Designing a nanobody against a bacterial Cro/C1-type HTH DNA-binding domain-containing protein

The target was a bacterial Cro/C1-type HTH DNA-binding domain-containing protein: MNKLKLKSFMVLNCDTLETLSKALGITTVTLCYKMNEYKGSEFKQSEIASIKERYNLTPKEIEEIFFN

The starting nanobody, numbered sequentially along its chain, was: QVQLVESGGGSVQAGGSLRLSCAASGQTDGITVAGWFRQAPGKEREGVAALDRQENDPYYADSVKGRFTVSLDNAKNTVYLQMNSLKPEDTALYYCAAVVDDPGSDDVLFDKHYWGQGTQVTVSA

Computed backbone of the complex, before any changes:
Amino acid sequence: MNKLKLKSFMVLNCDTLETLSKALGITTVTLCYKMNEYKGSEFKQSEIASIKERYNLTPKEIEEIFFN
Amino acid sequence: QVQLVESGGGSVQAGGSLRLSCAASGQTDGITVAGWFRQAPGKEREGVAALDRQENDPYYADSVKGRFTVSLDNAKNTVYLQMNSLKPEDTALYYCAAVVDDPGSDDVLFDKHYWGQGTQVTVSA
């Protein structure tokens, strides 16, 4: 996944680690692990869907962030 | 650990231009993304533009695409927002934002989000 692109959309949507993690129902530590791919951590399909809706992402933006 | 100071706000008539500046100081080496958001009276905050330092890829809200340009001067640790073709609906308090990698833990890098106190932009019809 592309951490910098996700961070850019977080800024555009006035999110922080705390607000995004709360919206996803995970801890900030878990969100950090997934964003950094720490020990193979990755986003669940449901979490990607939530981020898509929250940021109104296009299919191209989803591909660029999560499937690069 | 990072301080952000905005400047360049003011009053301008519709169709005019302004350039906002945001000077970053402190531990700026960890900044990964910088950007701008705004808040008008009675409205929710909205993101305006964001720029990453590595790929230099800018992102814009739909409402400002083609009119606003975000840019970064790494030597000065300053992010700019060039605002052209201003409209009365652009009237807002404009905030600079930065996302900083925090190396405070060996196992986990936490992003920290900083923003300044804002600079007022007023666009008259």

All structures were computer models, and effects on binding were predicted from them rather than measured.

The first design carried F110T in CDR3, where the phenylalanine had rested against target V29 and C32. Predicted binding was reduced, and the starting nanobody remained the baseline. The variant could not be placed reliably, but threonine may have been too short to cover this nonpolar patch of helix.

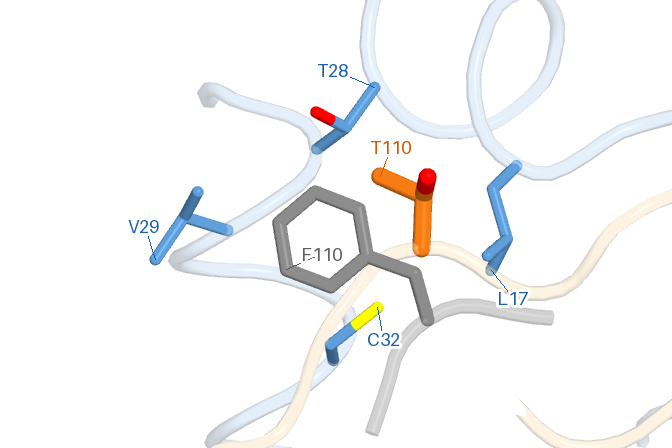
F110T near target L17, V29 and C32, with the old side chain gray, the new one orange and target residues blue. Here and below, any dashes link polar atoms that lie close in one sampled model; only those that persist from model to model count as bonds in the text.

The second design combined T32D, D107G and D111L. In CDR1, T32 had touched target L4 and hydrogen-bonded to K7; in CDR3, D107 had grazed target Y38, while D111 had contacted L17 and formed a salt bridge with K7. The combination outperformed the baseline in silico and replaced it. Binder D32 now made a salt bridge to target K7, L111 packed against K7, M10 and M35, and G107 had no stable contact. Pairing the lysine's charged tip while covering its nonpolar stem may have helped, although no change was isolated.

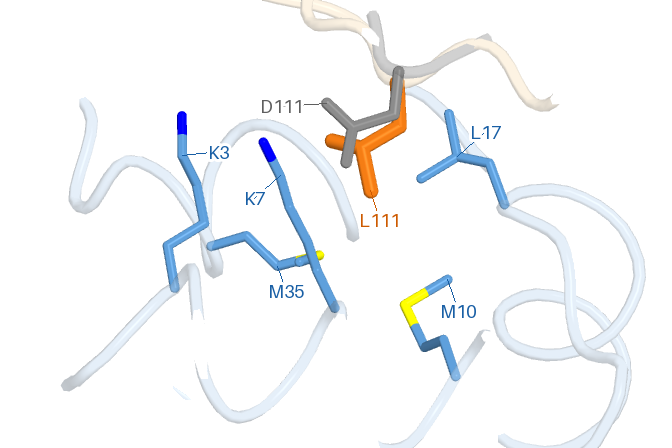
D111L among target K3, K7, M10, L17 and M35.

Next came D32A, V33Y and F110Y. Binder D32 had paired with target K7, V33 in CDR1 had touched K7, S8 and V11, and F110 had met V29 and C32. This design was expected to be a much weaker binder and was discarded. No dependable pose emerged; a lost charge pair and crowding at binder position 33 were both plausible causes.

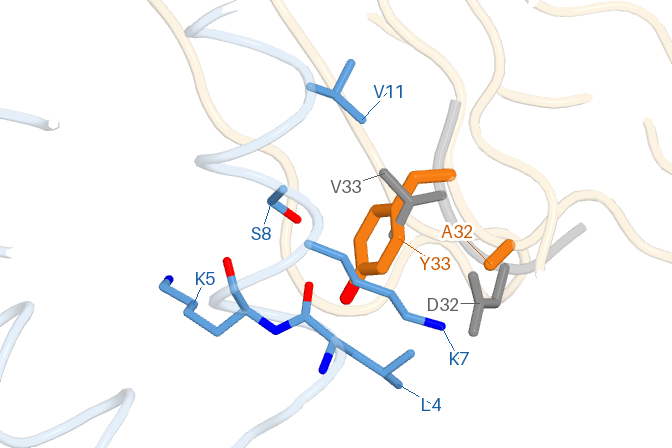
V33Y and D32A beside target L4, K7, S8 and V11.

A50M and V99I enlarged a CDR2 residue lying against target S8 and V11 and a CDR3 residue lying against K7. Predicted binding was greatly reduced, and neither change was kept. The binding geometry was uncertain, though methionine may not have fitted where alanine sat close to the helix.

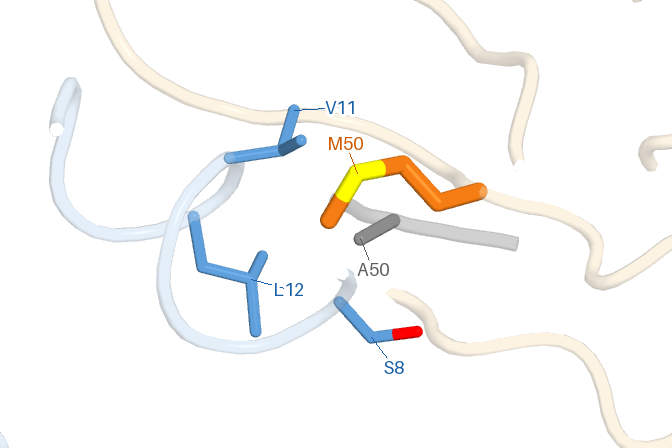
A50M beside target S8, V11 and L12.

D29S, D101E and F110T were made together. D29 in CDR1 had no regular partner, D101 in CDR3 had formed salt bridges with target K3 and K7, and F110 had covered V29 and C32. The design underperformed in silico and was dropped. S29 stayed free and E101 kept both bridges, but T110 reached only target C32, and binder D32 stopped packing on K7. Diminished packing was a likely cost.

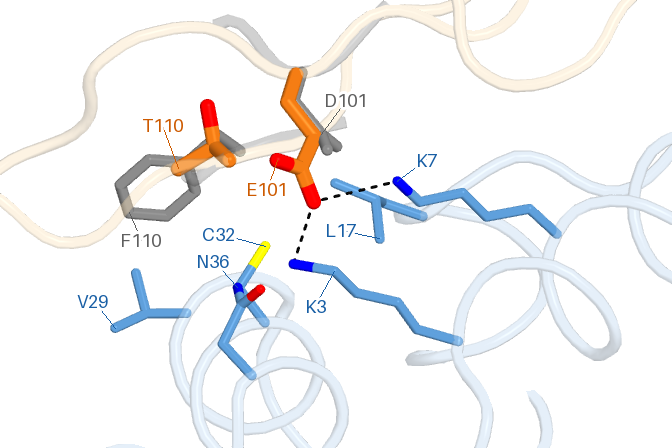
D101E and F110T with target K3, K7, V29 and C32.

F110S alone removed the same ring from target V29 and C32. Predicted binding was reduced, so phenylalanine stayed. Serine made no lasting contact, although binder E55 gained a salt bridge to target K5. As with threonine, a small polar side chain appeared unable to replace the ring's packing.

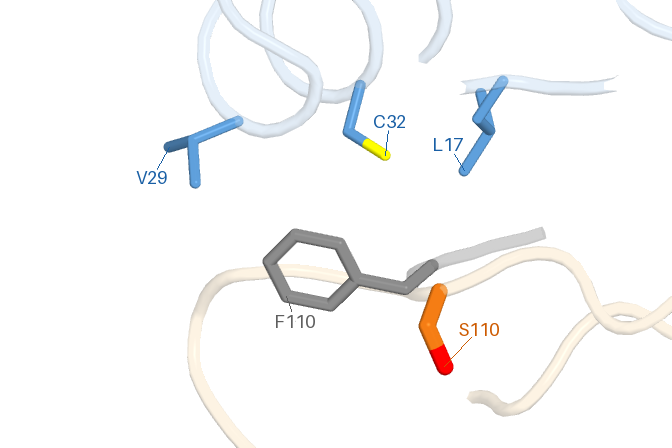
F110S near target L17, V29 and C32.

V99L lengthened a CDR3 side chain that had touched target K7. The variant was expected to be a stronger binder and became the baseline. Leucine reached target V11 as well as K7. This added reach apparently outweighed the loss of contacts from binder V33 to target V11 and from framework R45 and G47 to target C14 and L12.

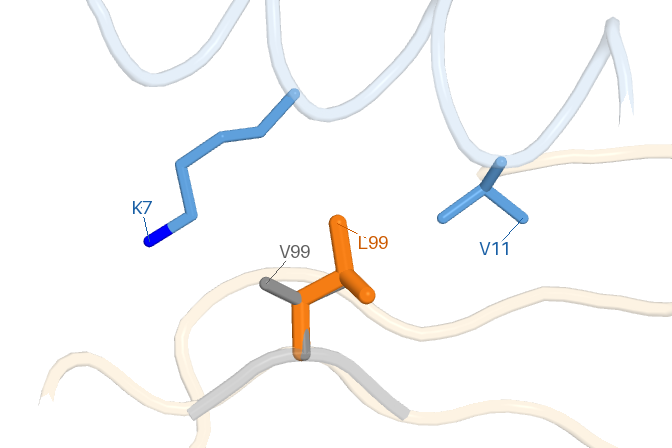
V99L with target K7 and V11.

H113Y replaced a CDR3 histidine that had leaned on target T16. It underperformed the baseline in silico and was set aside. Tyrosine touched target V11, D15 and T16 and hydrogen-bonded to the D15 backbone, so the contacts did not explain the result.

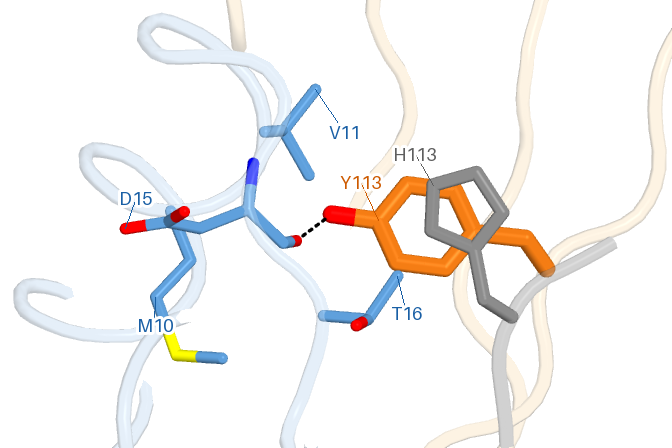
H113Y beside target M10, V11, D15 and T16.

The next design paired A34Y, at a CDR1 position without a stable contact, with D106P, at a CDR3 position hydrogen-bonded to target Y33. Predicted binding was reduced, and the baseline stood. Y34 found no partner, and P106 only brushed target Y38. Binder L109, F110 and L111 lost contacts with target N36, C32 and M10, respectively, suggesting that proline had distorted the loop. Binder V33 and F37 gained packing on target V11, but D57 approached the like-charged target E64.

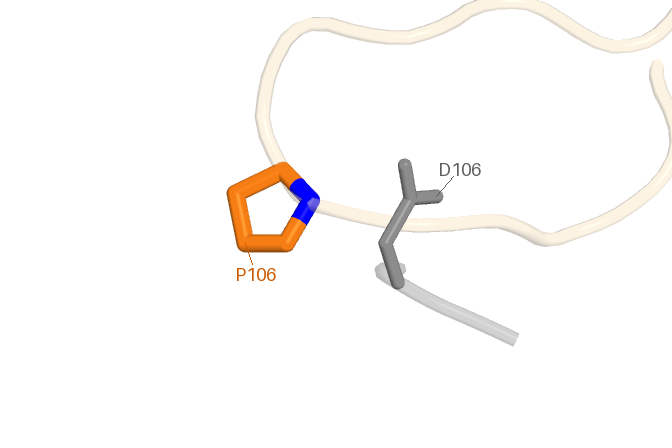
D106P, with the old binder laid onto the new pose.

V33N and D101L altered the valine against target K7 and S8 and the aspartate bridging K3 and K7. The pair underperformed by a wide margin in silico and was rejected. Its placement was unreliable. Leucine could not have paired with the lysines, and asparagine may have been too polar for the valine's site.

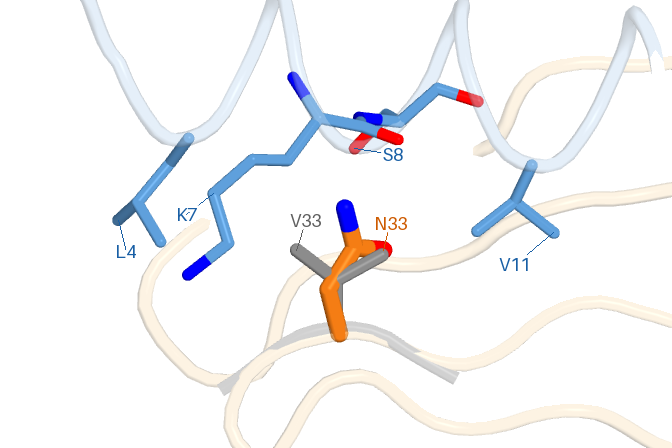
V33N laid onto the earlier design's pose, near target L4, K7, S8 and V11.

L109F was then combined with H113Y. In CDR3, the L109 backbone had hydrogen-bonded to target N36, and H113 had touched T16. Predicted binding was improved, and both changes entered the baseline. F109 packed among target K3, L17, C32, M35 and N36, while Y113 repeated its earlier contacts. Elsewhere, the binder gained packing on target L4 and V11 and lost contacts with S8 and Y33. Because H113Y alone had underperformed against the same baseline, the gain probably came from the broad ring of F109 fitting between target helices.

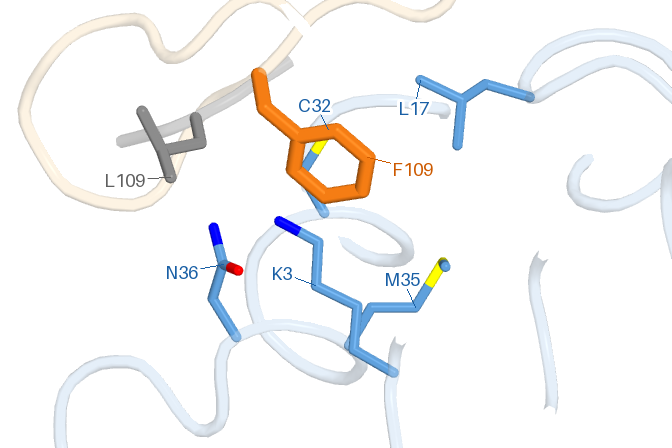
L109F among target K3, L17, C32, M35 and N36.

A34Y was tried alone, replacing an alanine that still lacked a steady contact. This design outperformed the baseline in silico and was carried forward. Tyrosine only skimmed target V11, and binder E55 lost its salt bridge to K5, leaving the gain unexplained. The result cast suspicion on D106P in the earlier pairing, although the baseline had since changed.

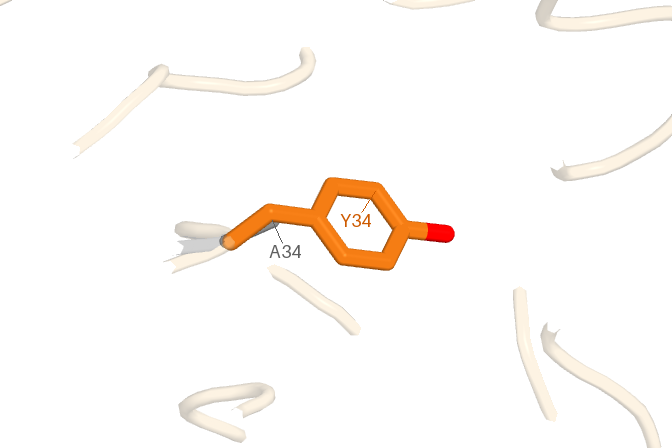
A34Y in close-up.

D57T and L99G replaced a CDR2 aspartate paired with target K5 and the leucine against K7 and V11. A much weaker binder was expected, and both changes were dropped. T57 had no consistent contact, G99 scarcely reached target K7, and binder F109 lost K3 and L17. The backbone bond from G107 to target N36 also disappeared. Gains elsewhere, including a bridge from binder E55 to K5, evidently did not compensate.

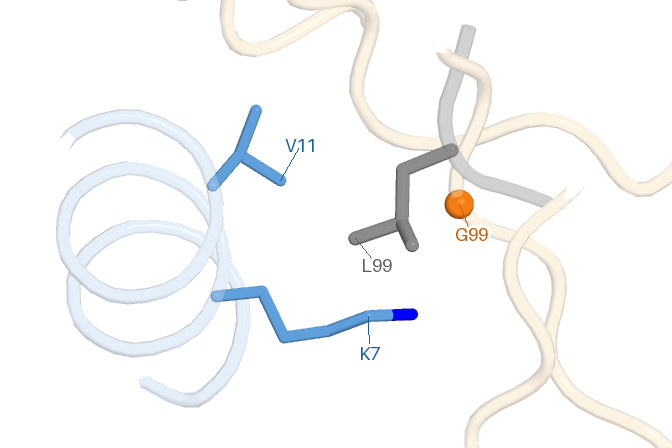
L99G with target K7 and V11.

E55Y and D101E changed a CDR2 glutamate that now had no stable partner and the aspartate bridging target K3 and K7. Predicted binding was improved, giving a new baseline. Y55 packed on target L4 and E101 preserved both bridges, while binder L111 lost M10. Covering the nonpolar L4 or lengthening the acidic side chain could have helped; their effects were not separated.

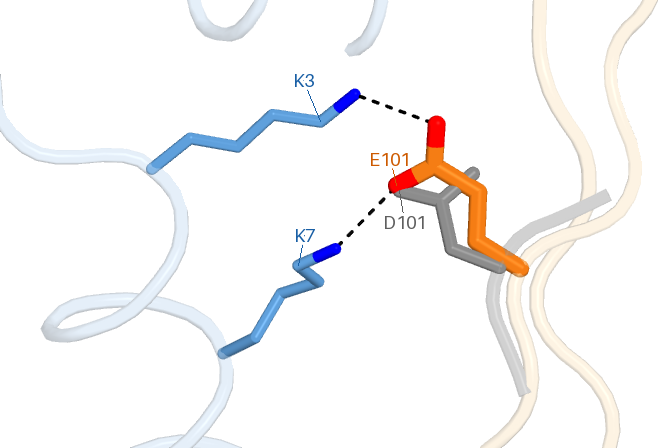
D101E with target K3 and K7.

D106E and V108L lengthened CDR3 residues in marginal contact with the target, the former with Y33 and Y38 and the latter with V29, C32 and Y33. Predicted binding was essentially unchanged, and the baseline was retained. E106 settled against target Y38 and L108 against V29, C32 and Y33, suggesting that closer packing here offered little net benefit.

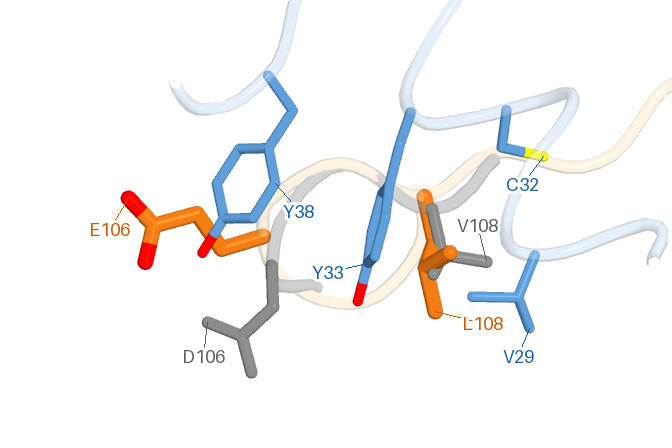
V108L and D106E beside target V29, C32, Y33 and Y38.

G35R and D52V replaced a CDR1 glycine just within reach of target V11 and a CDR2 aspartate against L4. The design markedly underperformed in silico and was discarded. Modelling gave no trustworthy pose. Arginine may have lacked room at the glycine's site, though D52V could also have contributed.

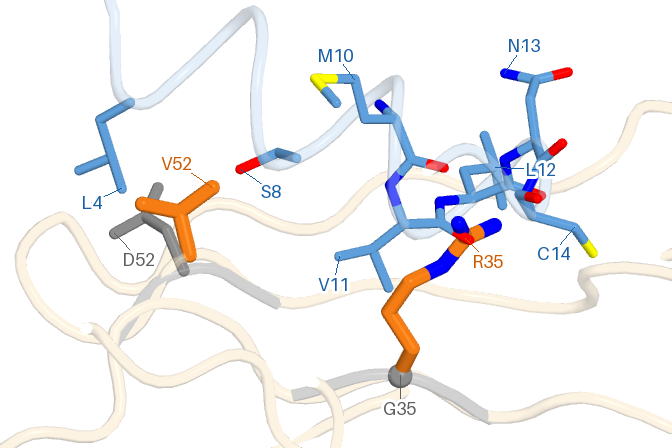
G35R and D52V laid onto the earlier design's pose, near target L4, S8, V11 and C14.

A50G and G107S changed the alanine against target V11 and a glycine whose backbone had hydrogen-bonded to N36. Predicted binding was reduced, so neither was adopted. S107 kept that bond and added packing on target N36 and Y38, and binder L111 regained M10, but G50 lost contact. Removing alanine's methyl group, or the loop flexibility at position 107, may have cost more than was gained.

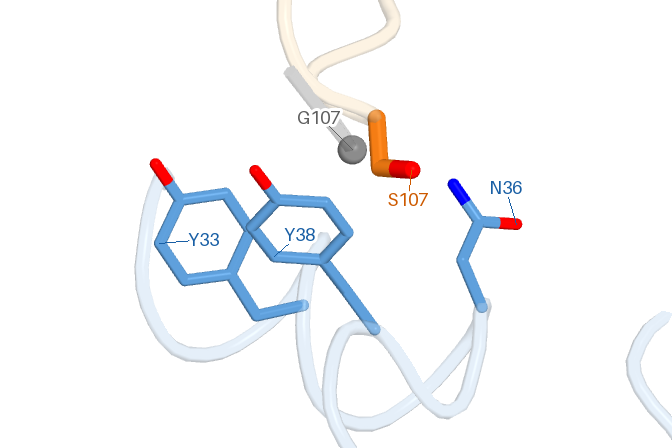
G107S near target Y33, N36 and Y38.

D32N neutralized the CDR1 aspartate that had formed a salt bridge with target K7. Predicted binding was about the same, and aspartate was kept. Asparagine hydrogen-bonded to the same lysine, implying that a neutral polar partner could suffice here.

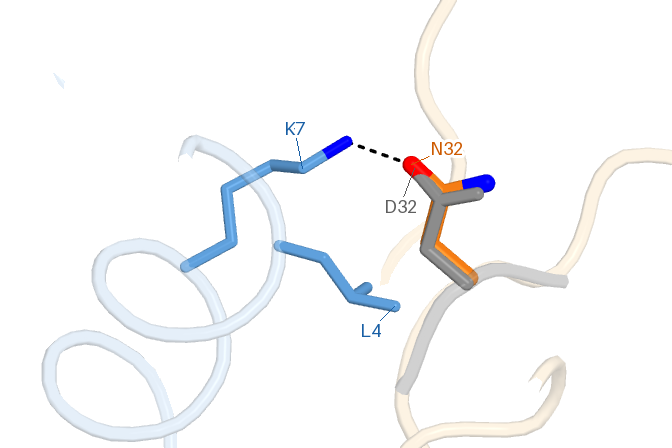
D32N with target L4 and K7.

The best design overall carried T32D, A34Y, E55Y, V99L, D101E, D107G, L109F, D111L and H113Y. It had a confidently modelled interface and was expected to be a much stronger binder than the starting nanobody. Its sequence was: QVQLVESGGGSVQAGGSLRLSCAASGQTDGIDVYGWFRQAPGKEREGVAALDRQYNDPYYADSVKGRFTVSLDNAKNTVYLQMNSLKPEDTALYYCAALVEDPGSDGVFFLKYYWGQGTQVTVSA

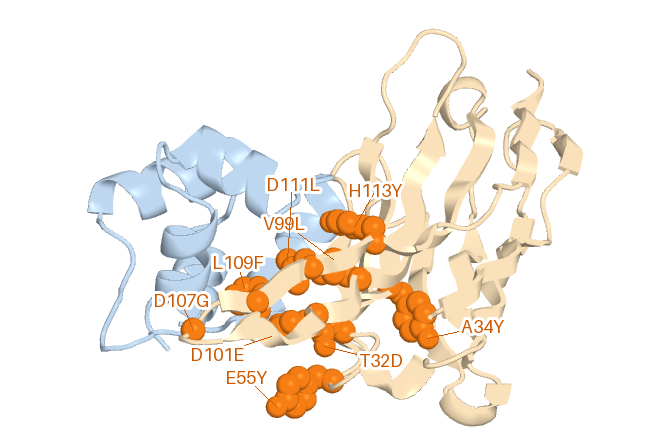
The final complex, with the target pale blue, the binder pale orange and side chains that differ from the start as orange spheres.

Overall, the predictions favored polar partners for the target's lysines: an acid at binder position 101 for K3 and K7, aspartate or asparagine at 32 for K7, and probably an acid at 57 for K5. They also favored nonpolar packing, with leucine at 99 against target K7 and V11, phenylalanine at 109 among L17, C32 and M35, and phenylalanine retained at 110. Binder L111 and Y55 were supported only in combinations, and Y34 helped for unclear reasons. The predictions disfavored small polar residues at 110. Less certainly, because the changes came in groups, they argued against replacing binder V33, G35 or A50 near target V11, and against glycine at 99, leucine at 101 or proline at 106.